The target is ADP-ribose pyrophosphatase YjhB, a NUDIX family protein from Sediminihabitans luteus.

Target sequence: MAGRDATVHRRGRVHEHHAPGWLPAGSRADVVRDPGGDVPSPTCLVRLLLERDGEVFCVPREDGATRLDLPTRVVGALDPQVVADALAREVVGHGARPELLGYVRNVVTTPDAGYPWPAPLAHFTVWAVRGVPAVAGTWVPVHDLRERHWWPLVGTV

Starting nanobody, numbered sequentially along the chain: QVQLQESGGGLVQAGGSLRLSCAASGSISNIIGMGWYRQAPGKQRELVAHSFVGWRIDYADSVKGRFTISRDNAKNTVYLQMNSLKPEDTAVYYCNALVVGDDPSVISYWGQGTQVTVSS

Backbone model:
Amino acid sequence: MAGRDATVHRRGRVHEHHAPGWLPAGSRADVVRDPGGDVPSPTCLVRLLLERDGEVFCVPREDGATRLDLPTRVVGALDPQVVADALAREVVGHGARPELLGYVRNVVTTPDAGYPWPAPLAHFTVWAVRGVPAVAGTWVPVHDLRERHWWPLVGTV
Amino acid sequence: QVQLQESGGGLVQAGGSLRLSCAASGSISNIIGMGWYRQAPGKQRELVAHSFVGWRIDYADSVKGRFTISRDNAKNTVYLQMNSLKPEDTAVYYCNALVVGDDPSVISYWGQGTQVTVSS
Repeated sequence: MAGRDATVHRRGRVHEHHAPGWLPAGSRADVVRDPGGDVPSPTCLVRLLLERDGEVFCVPREDGATRLDLPTRVVGALDPQVVADALAREVVGHGARPELLGYVRNVVTTPDAGYPWPAPLAHFTVWAVRGVPAVAGTWVPVHDLRERHWWPLVGTV
Repeated sequence: QVQLQESGGGLVQAGGSLRLSCAASGSISNIIGMGWYRQAPGKQRELVAHSFVGWRIDYADSVKGRFTISRDNAKNTVYLQMNSLKPEDTAVYYCNALVVGDDPSVISYWGQGTQVTVSS
């Protein structure tokens, strides 16, 4: 029961970013693994996880940035599943079937004026997909992304 | 890589109305909010109104009930309807867009500003 196989099938909170400096005081962020589970509400972003041989496909995230991260799309008032499907079709093309892997969940009971996300809960979902990238990007060793808040969904696996 | 173009400023008498527009172009797919700030001479830039996509609109207390922010998502354009204008609303109005960067960063982009002048 223990070991790597148990970790791969585990559901629930796999990590907590306790008192993170990037959230208002008194906040936390949970990393929750829930493969094929219900899409949480509210979902603010969808991120696409395309893995290959210990690497993940990344794209530049902003102007002038050498910083890479997973392909990402703002959900807004749309259905997160629809947004995930559209992003997957854009990145890997035909036949893409993204499946929820998990999410980062901000828990912010006392938001300040600079906090741009919903409170008390905001979810940042990660969707696993298979395929060959149809857009420009870079395969990045997963351990080079340890500082990303979503990383515990795939780290140590 | 987001560019913002404001329009609609001008001179108006107190009690009048103006409508500002701000169109976003460039790398717009990850905009999470758009809004308006203003700066009068010798003062700090201050929030007027900000619309966060899908969940929240914030207004400064000084404009609540008089100003209305709205957004056309198909055009990536935000509007500020300013009614019952007062001389103290005189300022340069700047469009702002919040954009998702690499996790977890959020980046601000600013327009060039449009002058609103309210005469008594």

All structures and outcomes described here are computed predictions, and none has been tested experimentally.

## Mutant I107G

I107G is computed to be unfavorable. The binder's CDR3 isoleucine rests against target E62, whereas glycine makes no lasting contact. Losing that packing, perhaps along with some loop rigidity, is the likely cost.

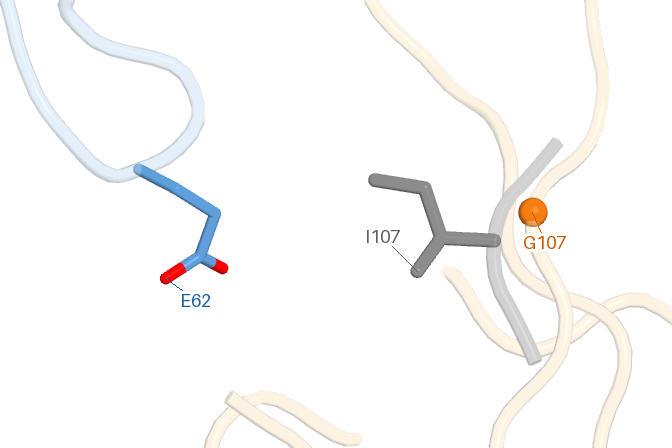
I107G near target E62, with the old side chain in gray, the new one in orange and the target in blue. In every panel, a dashed line is a polar contact in that particular model; the text goes by what most predictions agree on, which may be fewer bonds.

## Mutant I107R

With I107R, the modelled interface deteriorates. Arginine could in principle pair with target E62, but it finds no stable partner. Nonpolar packing thus seems more useful here than a complementary charge, and I107 stays.

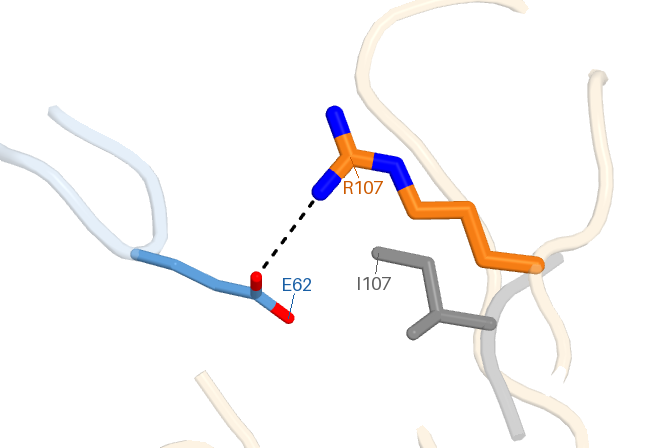
I107R beside target E62.

## Mutant S29Y+N30H+D103R

S29Y+N30H+D103R comes out ahead in the prediction and becomes the baseline. In CDR1, where serine and asparagine only grazed the target, Y29 lies against target R73 and forms a backbone-to-backbone hydrogen bond with V74. H30 hydrogen-bonds to target E62 and the T72 backbone.

In CDR3, R103 gives up the aspartate's salt bridge to target R47 but escapes its proximity to acidic D69. It instead contacts target W22 and the E147 backbone, near the like-charged R148. Firmer CDR1 anchoring is a plausible explanation, although no mutation can be credited individually.

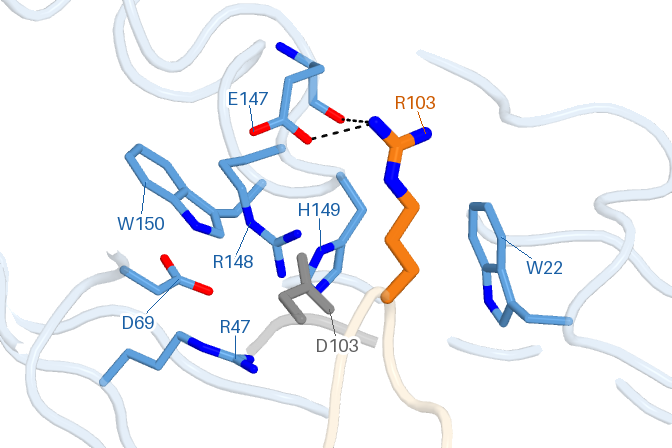
D103R among target W22, R47, D69, E147, R148 and H149.

## Mutant V99L

V99L leaves the modelled interaction essentially unchanged. Leucine sits against target E62 as valine does, with no new partner, and is not retained.

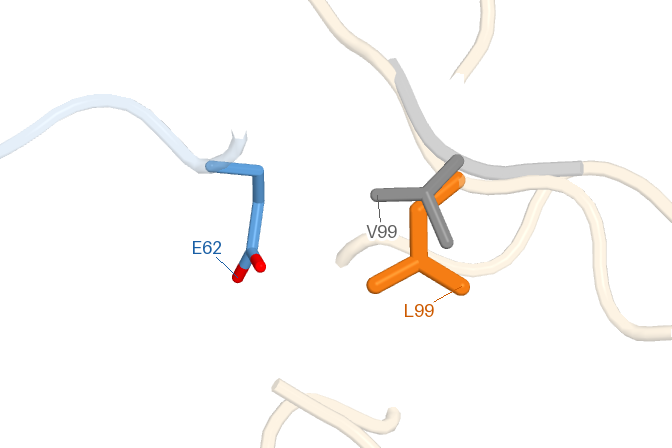
V99L next to target E62.

## Mutant P104D

P104D is predicted to boost binding and is carried forward. The CDR3 proline touches target W22 and H149. Aspartate forms a salt bridge with target R47, hydrogen-bonds to H149 and lies against W117 and F124. Its backbone also hydrogen-bonds to W117. The gain may come from the charge pairing or from replacing proline, whose backbone is constrained and cannot donate a hydrogen bond.

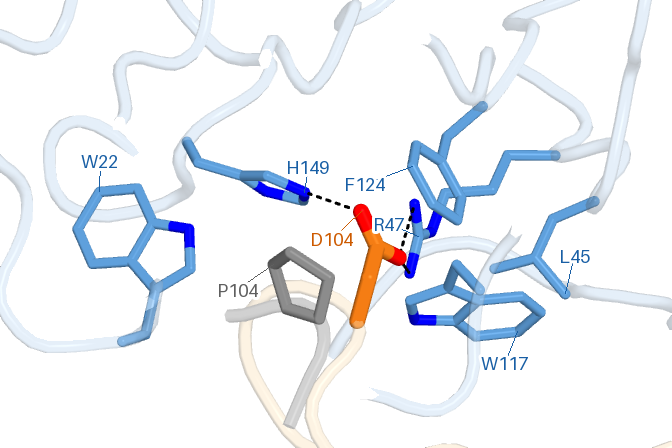
P104D with target W22, R47, W117, F124 and H149.

## Mutant F52Y+W55R+V99A

The modelled interaction gets weaker with F52Y+W55R+V99A, so the baseline stands. Y52 preserves the contact with target P116, but R55 loses the tryptophan's packing against target W117 and P118, and A99 scarcely reaches E62. Removing a broad aromatic ring from a nonpolar patch is a likely cause, though it is not tested alone.

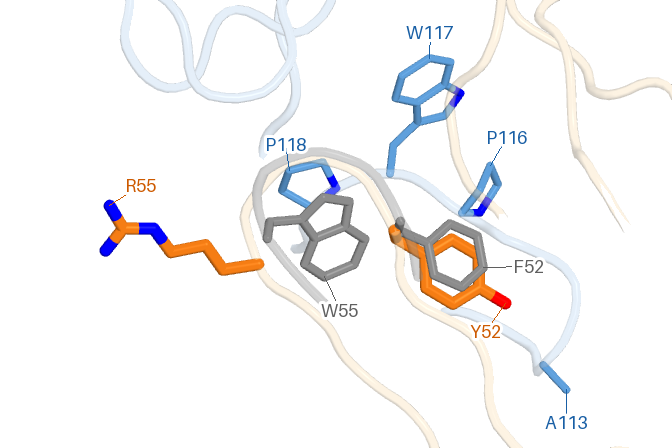
W55R and F52Y near target P116, W117 and P118.

## Mutant G101N+D104N+V106P

G101N+D104N+V106P is computed to be neutral and is set aside. N101 adds a hydrogen bond to target D63, and P106 meets target P116 as valine does. N104 replaces the salt bridge to target R47 with a hydrogen bond while keeping the bonds to H149 and W117. The charge at 104 may be dispensable, unless the other mutations compensate.

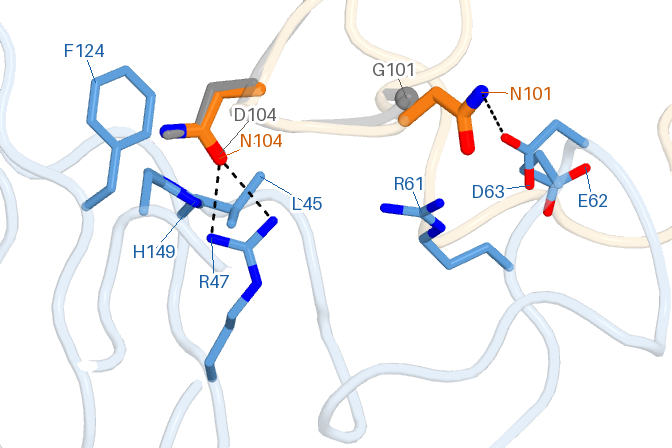
D104N and G101N with target R47, D63, F124 and H149.

## Mutant V53G

V53G comes out level with the baseline, which is kept. The CDR2 valine leans on target G76, while glycine only brushes G76 and A77. That packing apparently contributes little.

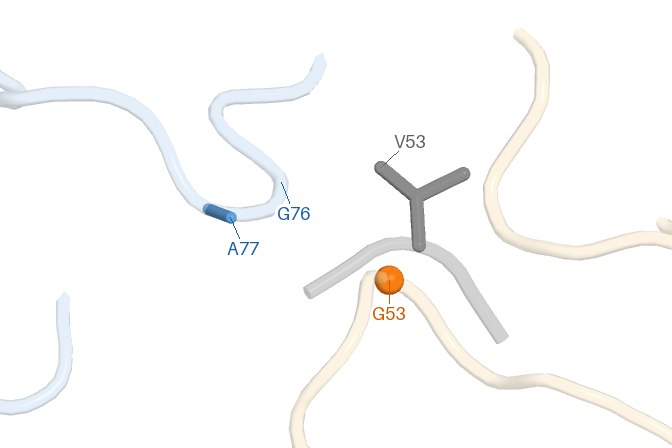
V53G beside target G76 and A77.

## Mutant G54F

G54F has no appreciable effect on predicted binding and is not adopted. Where glycine hardly touches the target, phenylalanine reaches target W117 and P118, but the binder's W55 loses those same contacts. One ring seems simply to replace another.

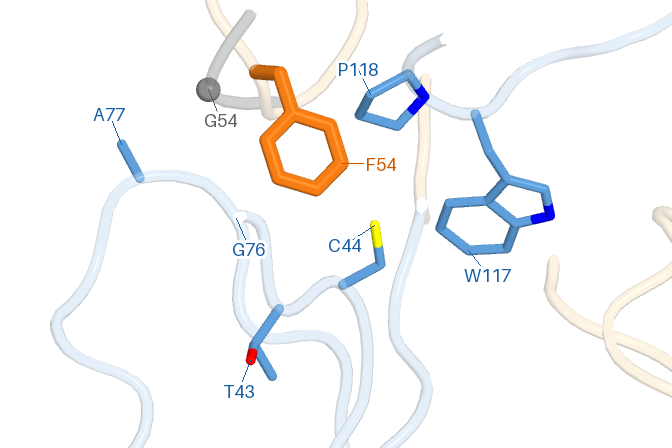
G54F with target G76, A77, W117 and P118.

## Mutant D104I

With D104I, the modelled interface holds steady, and D104 remains. Isoleucine forfeits the polar side-chain bonds to target R47 and H149, but fits against target W22, L23, W117 and F124. Nonpolar packing can apparently substitute for the salt bridge. Aspartate, asparagine and isoleucine all make the backbone hydrogen bond to target W117, which suggests that it accounts for part of their advantage over proline.

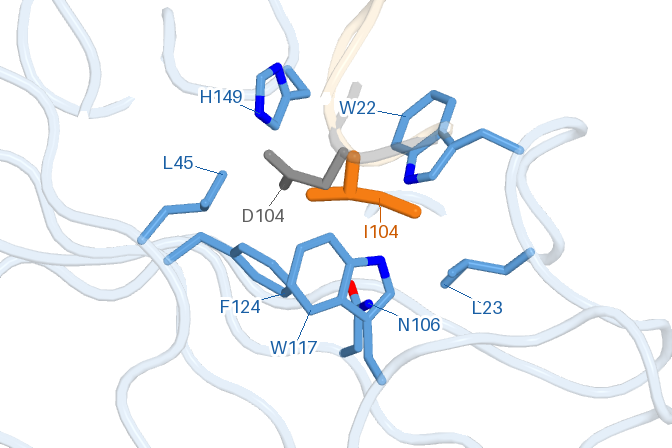
D104I among target W22, L23, W117, F124 and H149.

## Mutant Y29F+R56K+Y109W

Y29F+R56K+Y109W falls far behind in the prediction and is discarded. F29 loses both the packing on target R73 and the backbone bond to V74, and the binder's H30 loses its bond to target E62. K56 drops a marginal contact with target Y115, while W109 gains one with target G64. Disruption of CDR1 seems the likeliest cause, but the damage cannot be assigned to the missing hydroxyl alone.

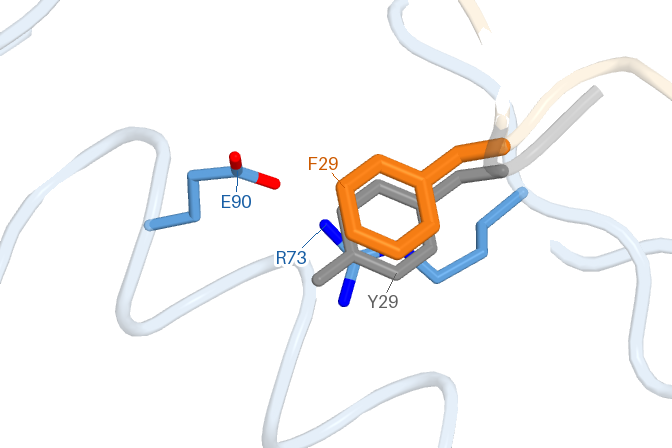
Y29F near target R73 and E90.

## Mutant I32V

The modelled interface improves with I32V, which joins the baseline. The CDR1 isoleucine touches target V74, P116 and W117, whereas the shorter valine keeps only W117. The contacts do not explain the gain, although relief of crowding is conceivable.

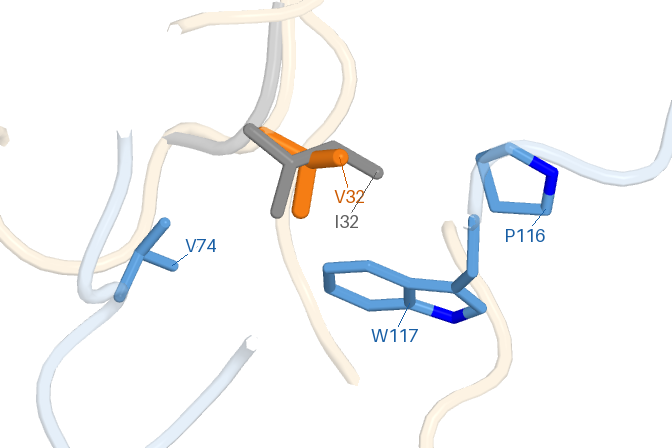
I32V with target V74, P116 and W117.

## Mutant S27Y+F52I+V100A

S27Y+F52I+V100A is predicted to diminish binding and is dropped. Y27 trades the serine's hydrogen bond to target E62 for packing, and the binder's H30 also loses its bond there. I52 still meets target P116, but A100 is too short to retain the valine's hold on target L45. Either the polar or the hydrophobic losses could be responsible.

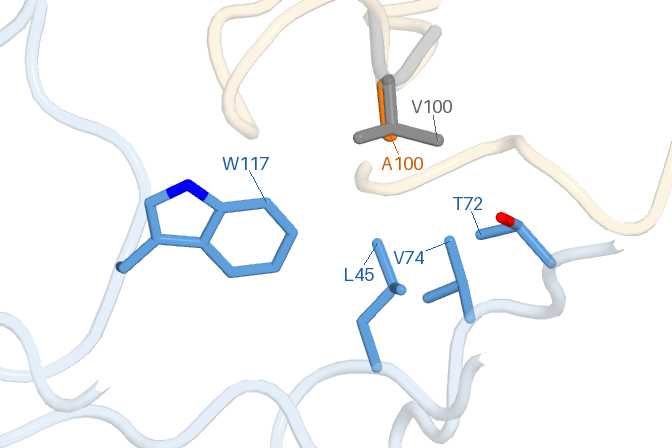
V100A near target L45, T72, V74 and W117.

## Mutant D102E

D102E makes little difference to the modelled interaction and is not kept. The CDR3 aspartate forms a salt bridge with target R61, and the longer glutamate forms one with target R67 instead, while still touching R61. Either arginine appears to be an adequate partner.

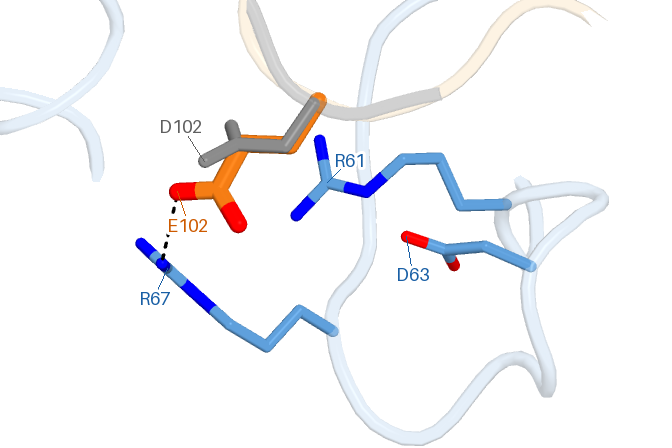
D102E with target R61, D63 and R67.

## Mutant V53K

V53K is computed to be neither favorable nor unfavorable, so valine stays. Lysine loses the packing on target G76 and only skims V74 and G76. Like glycine, it suggests that position 53 is tolerant.

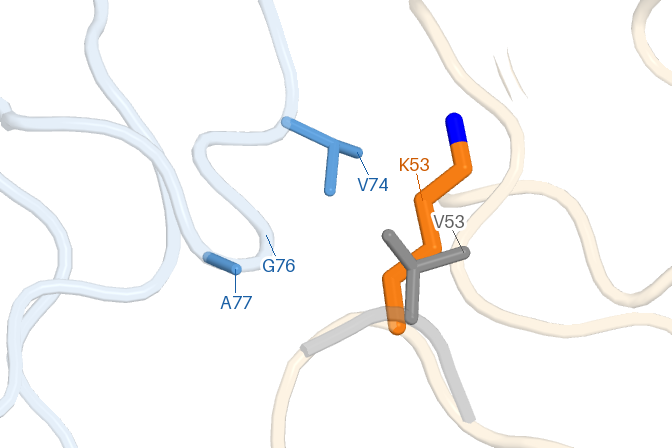
V53K beside target V74, G76 and A77.

## Mutant I31L

I31L ties with the baseline in the prediction and is not retained. Both CDR1 side chains lie at the fringe of target V74, leaving little for the exchange to alter.

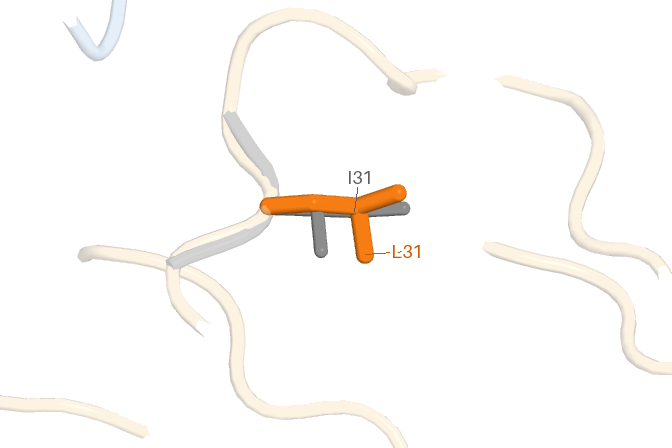
I31L, with no target residue close enough to be drawn.

## Mutant Y29R+G54S+V106P

Y29R+G54S+V106P is computed to be unfavorable, and the baseline is unchanged. R29 gains a salt bridge to target E90, but sits near positively charged R73 and loses the backbone bond to V74. The binder shifts, and its Q1, S27 and H30 lose their hydrogen bonds to target E62. S54 makes only a faint contact with target P116, and P106 keeps the valine's packing there. Losing the tyrosine is a plausible cause, though it is again not isolated.

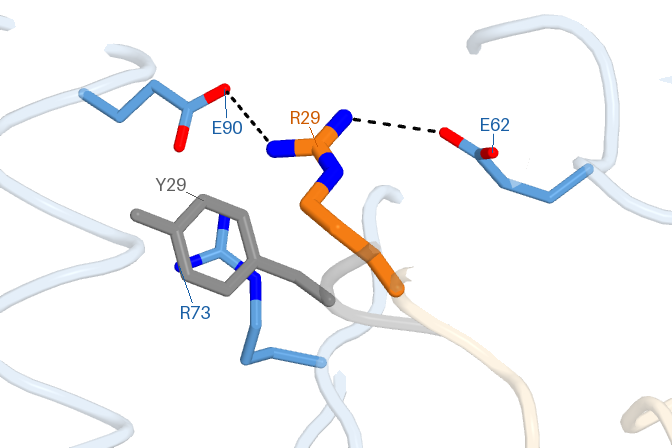
Y29R with target E62, R73 and E90.

## Mutant V99Y

Predicted binding stays about the same with V99Y, which is not adopted. Tyrosine rests on target E62 just as valine and leucine do, so extra bulk appears to bring nothing here.

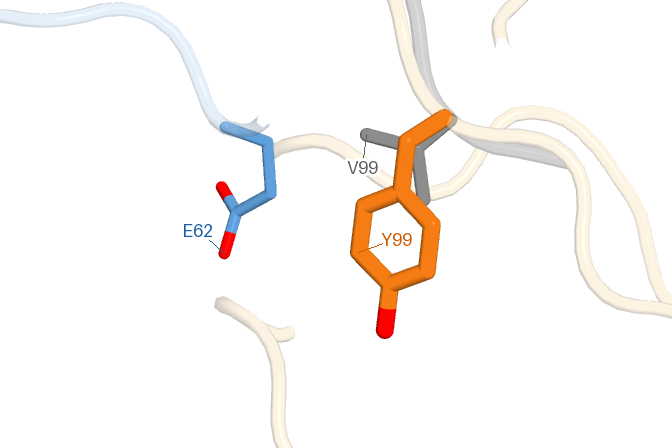
V99Y next to target E62.

## The final design

The best design carries S29Y+N30H+I32V+D103R+P104D. It comes out far ahead of the starting nanobody in the prediction, and its interface is modelled with confidence.

Final sequence: QVQLQESGGGLVQAGGSLRLSCAASGSIYHIVGMGWYRQAPGKQRELVAHSFVGWRIDYADSVKGRFTISRDNAKNTVYLQMNSLKPEDTAVYYCNALVVGDRDSVISYWGQGTQVTVSS

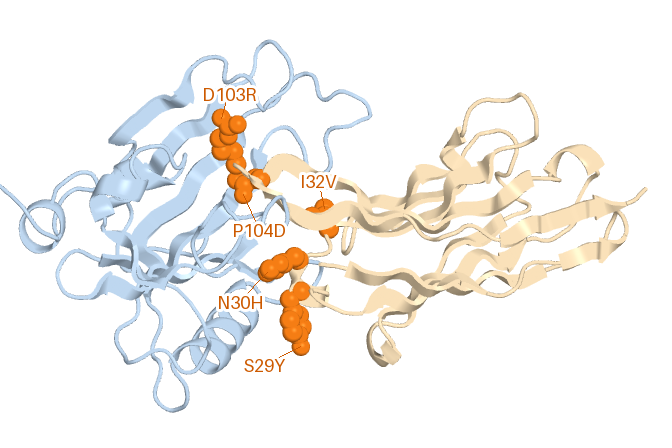
The final complex, with the target in pale blue, the binder in pale orange and the side chains that differ from the start as orange spheres.

## What the target wants

The predictions favor a CDR1 anchored on target T72, R73 and V74, with hydrogen bonds to nearby E62. Binder Y29 and H30, supported by S27, supply this, although their individual contributions are unresolved. At binder position 32, beside target W117, valine is preferred to isoleucine.

In CDR3, the predictions favor replacing proline at 104 with a residue whose backbone can bond to target W117, and whose side chain either engages R47 and H149 or packs against the neighboring aromatic rings. Either acidic residue at binder position 102 finds a target arginine, and isoleucine at 107 does better than glycine or arginine. More tentatively, binder V100 suits target L45, and an aromatic ring at 54 or 55 suits target W117 and P118.

Binder positions 31, 53 and 99 tolerate the single mutations tried but gain nothing from them. The changes to avoid, on this computed evidence, are those that loosen the CDR1 anchor, strip away nonpolar packing or introduce arginine merely because an acidic target residue is near.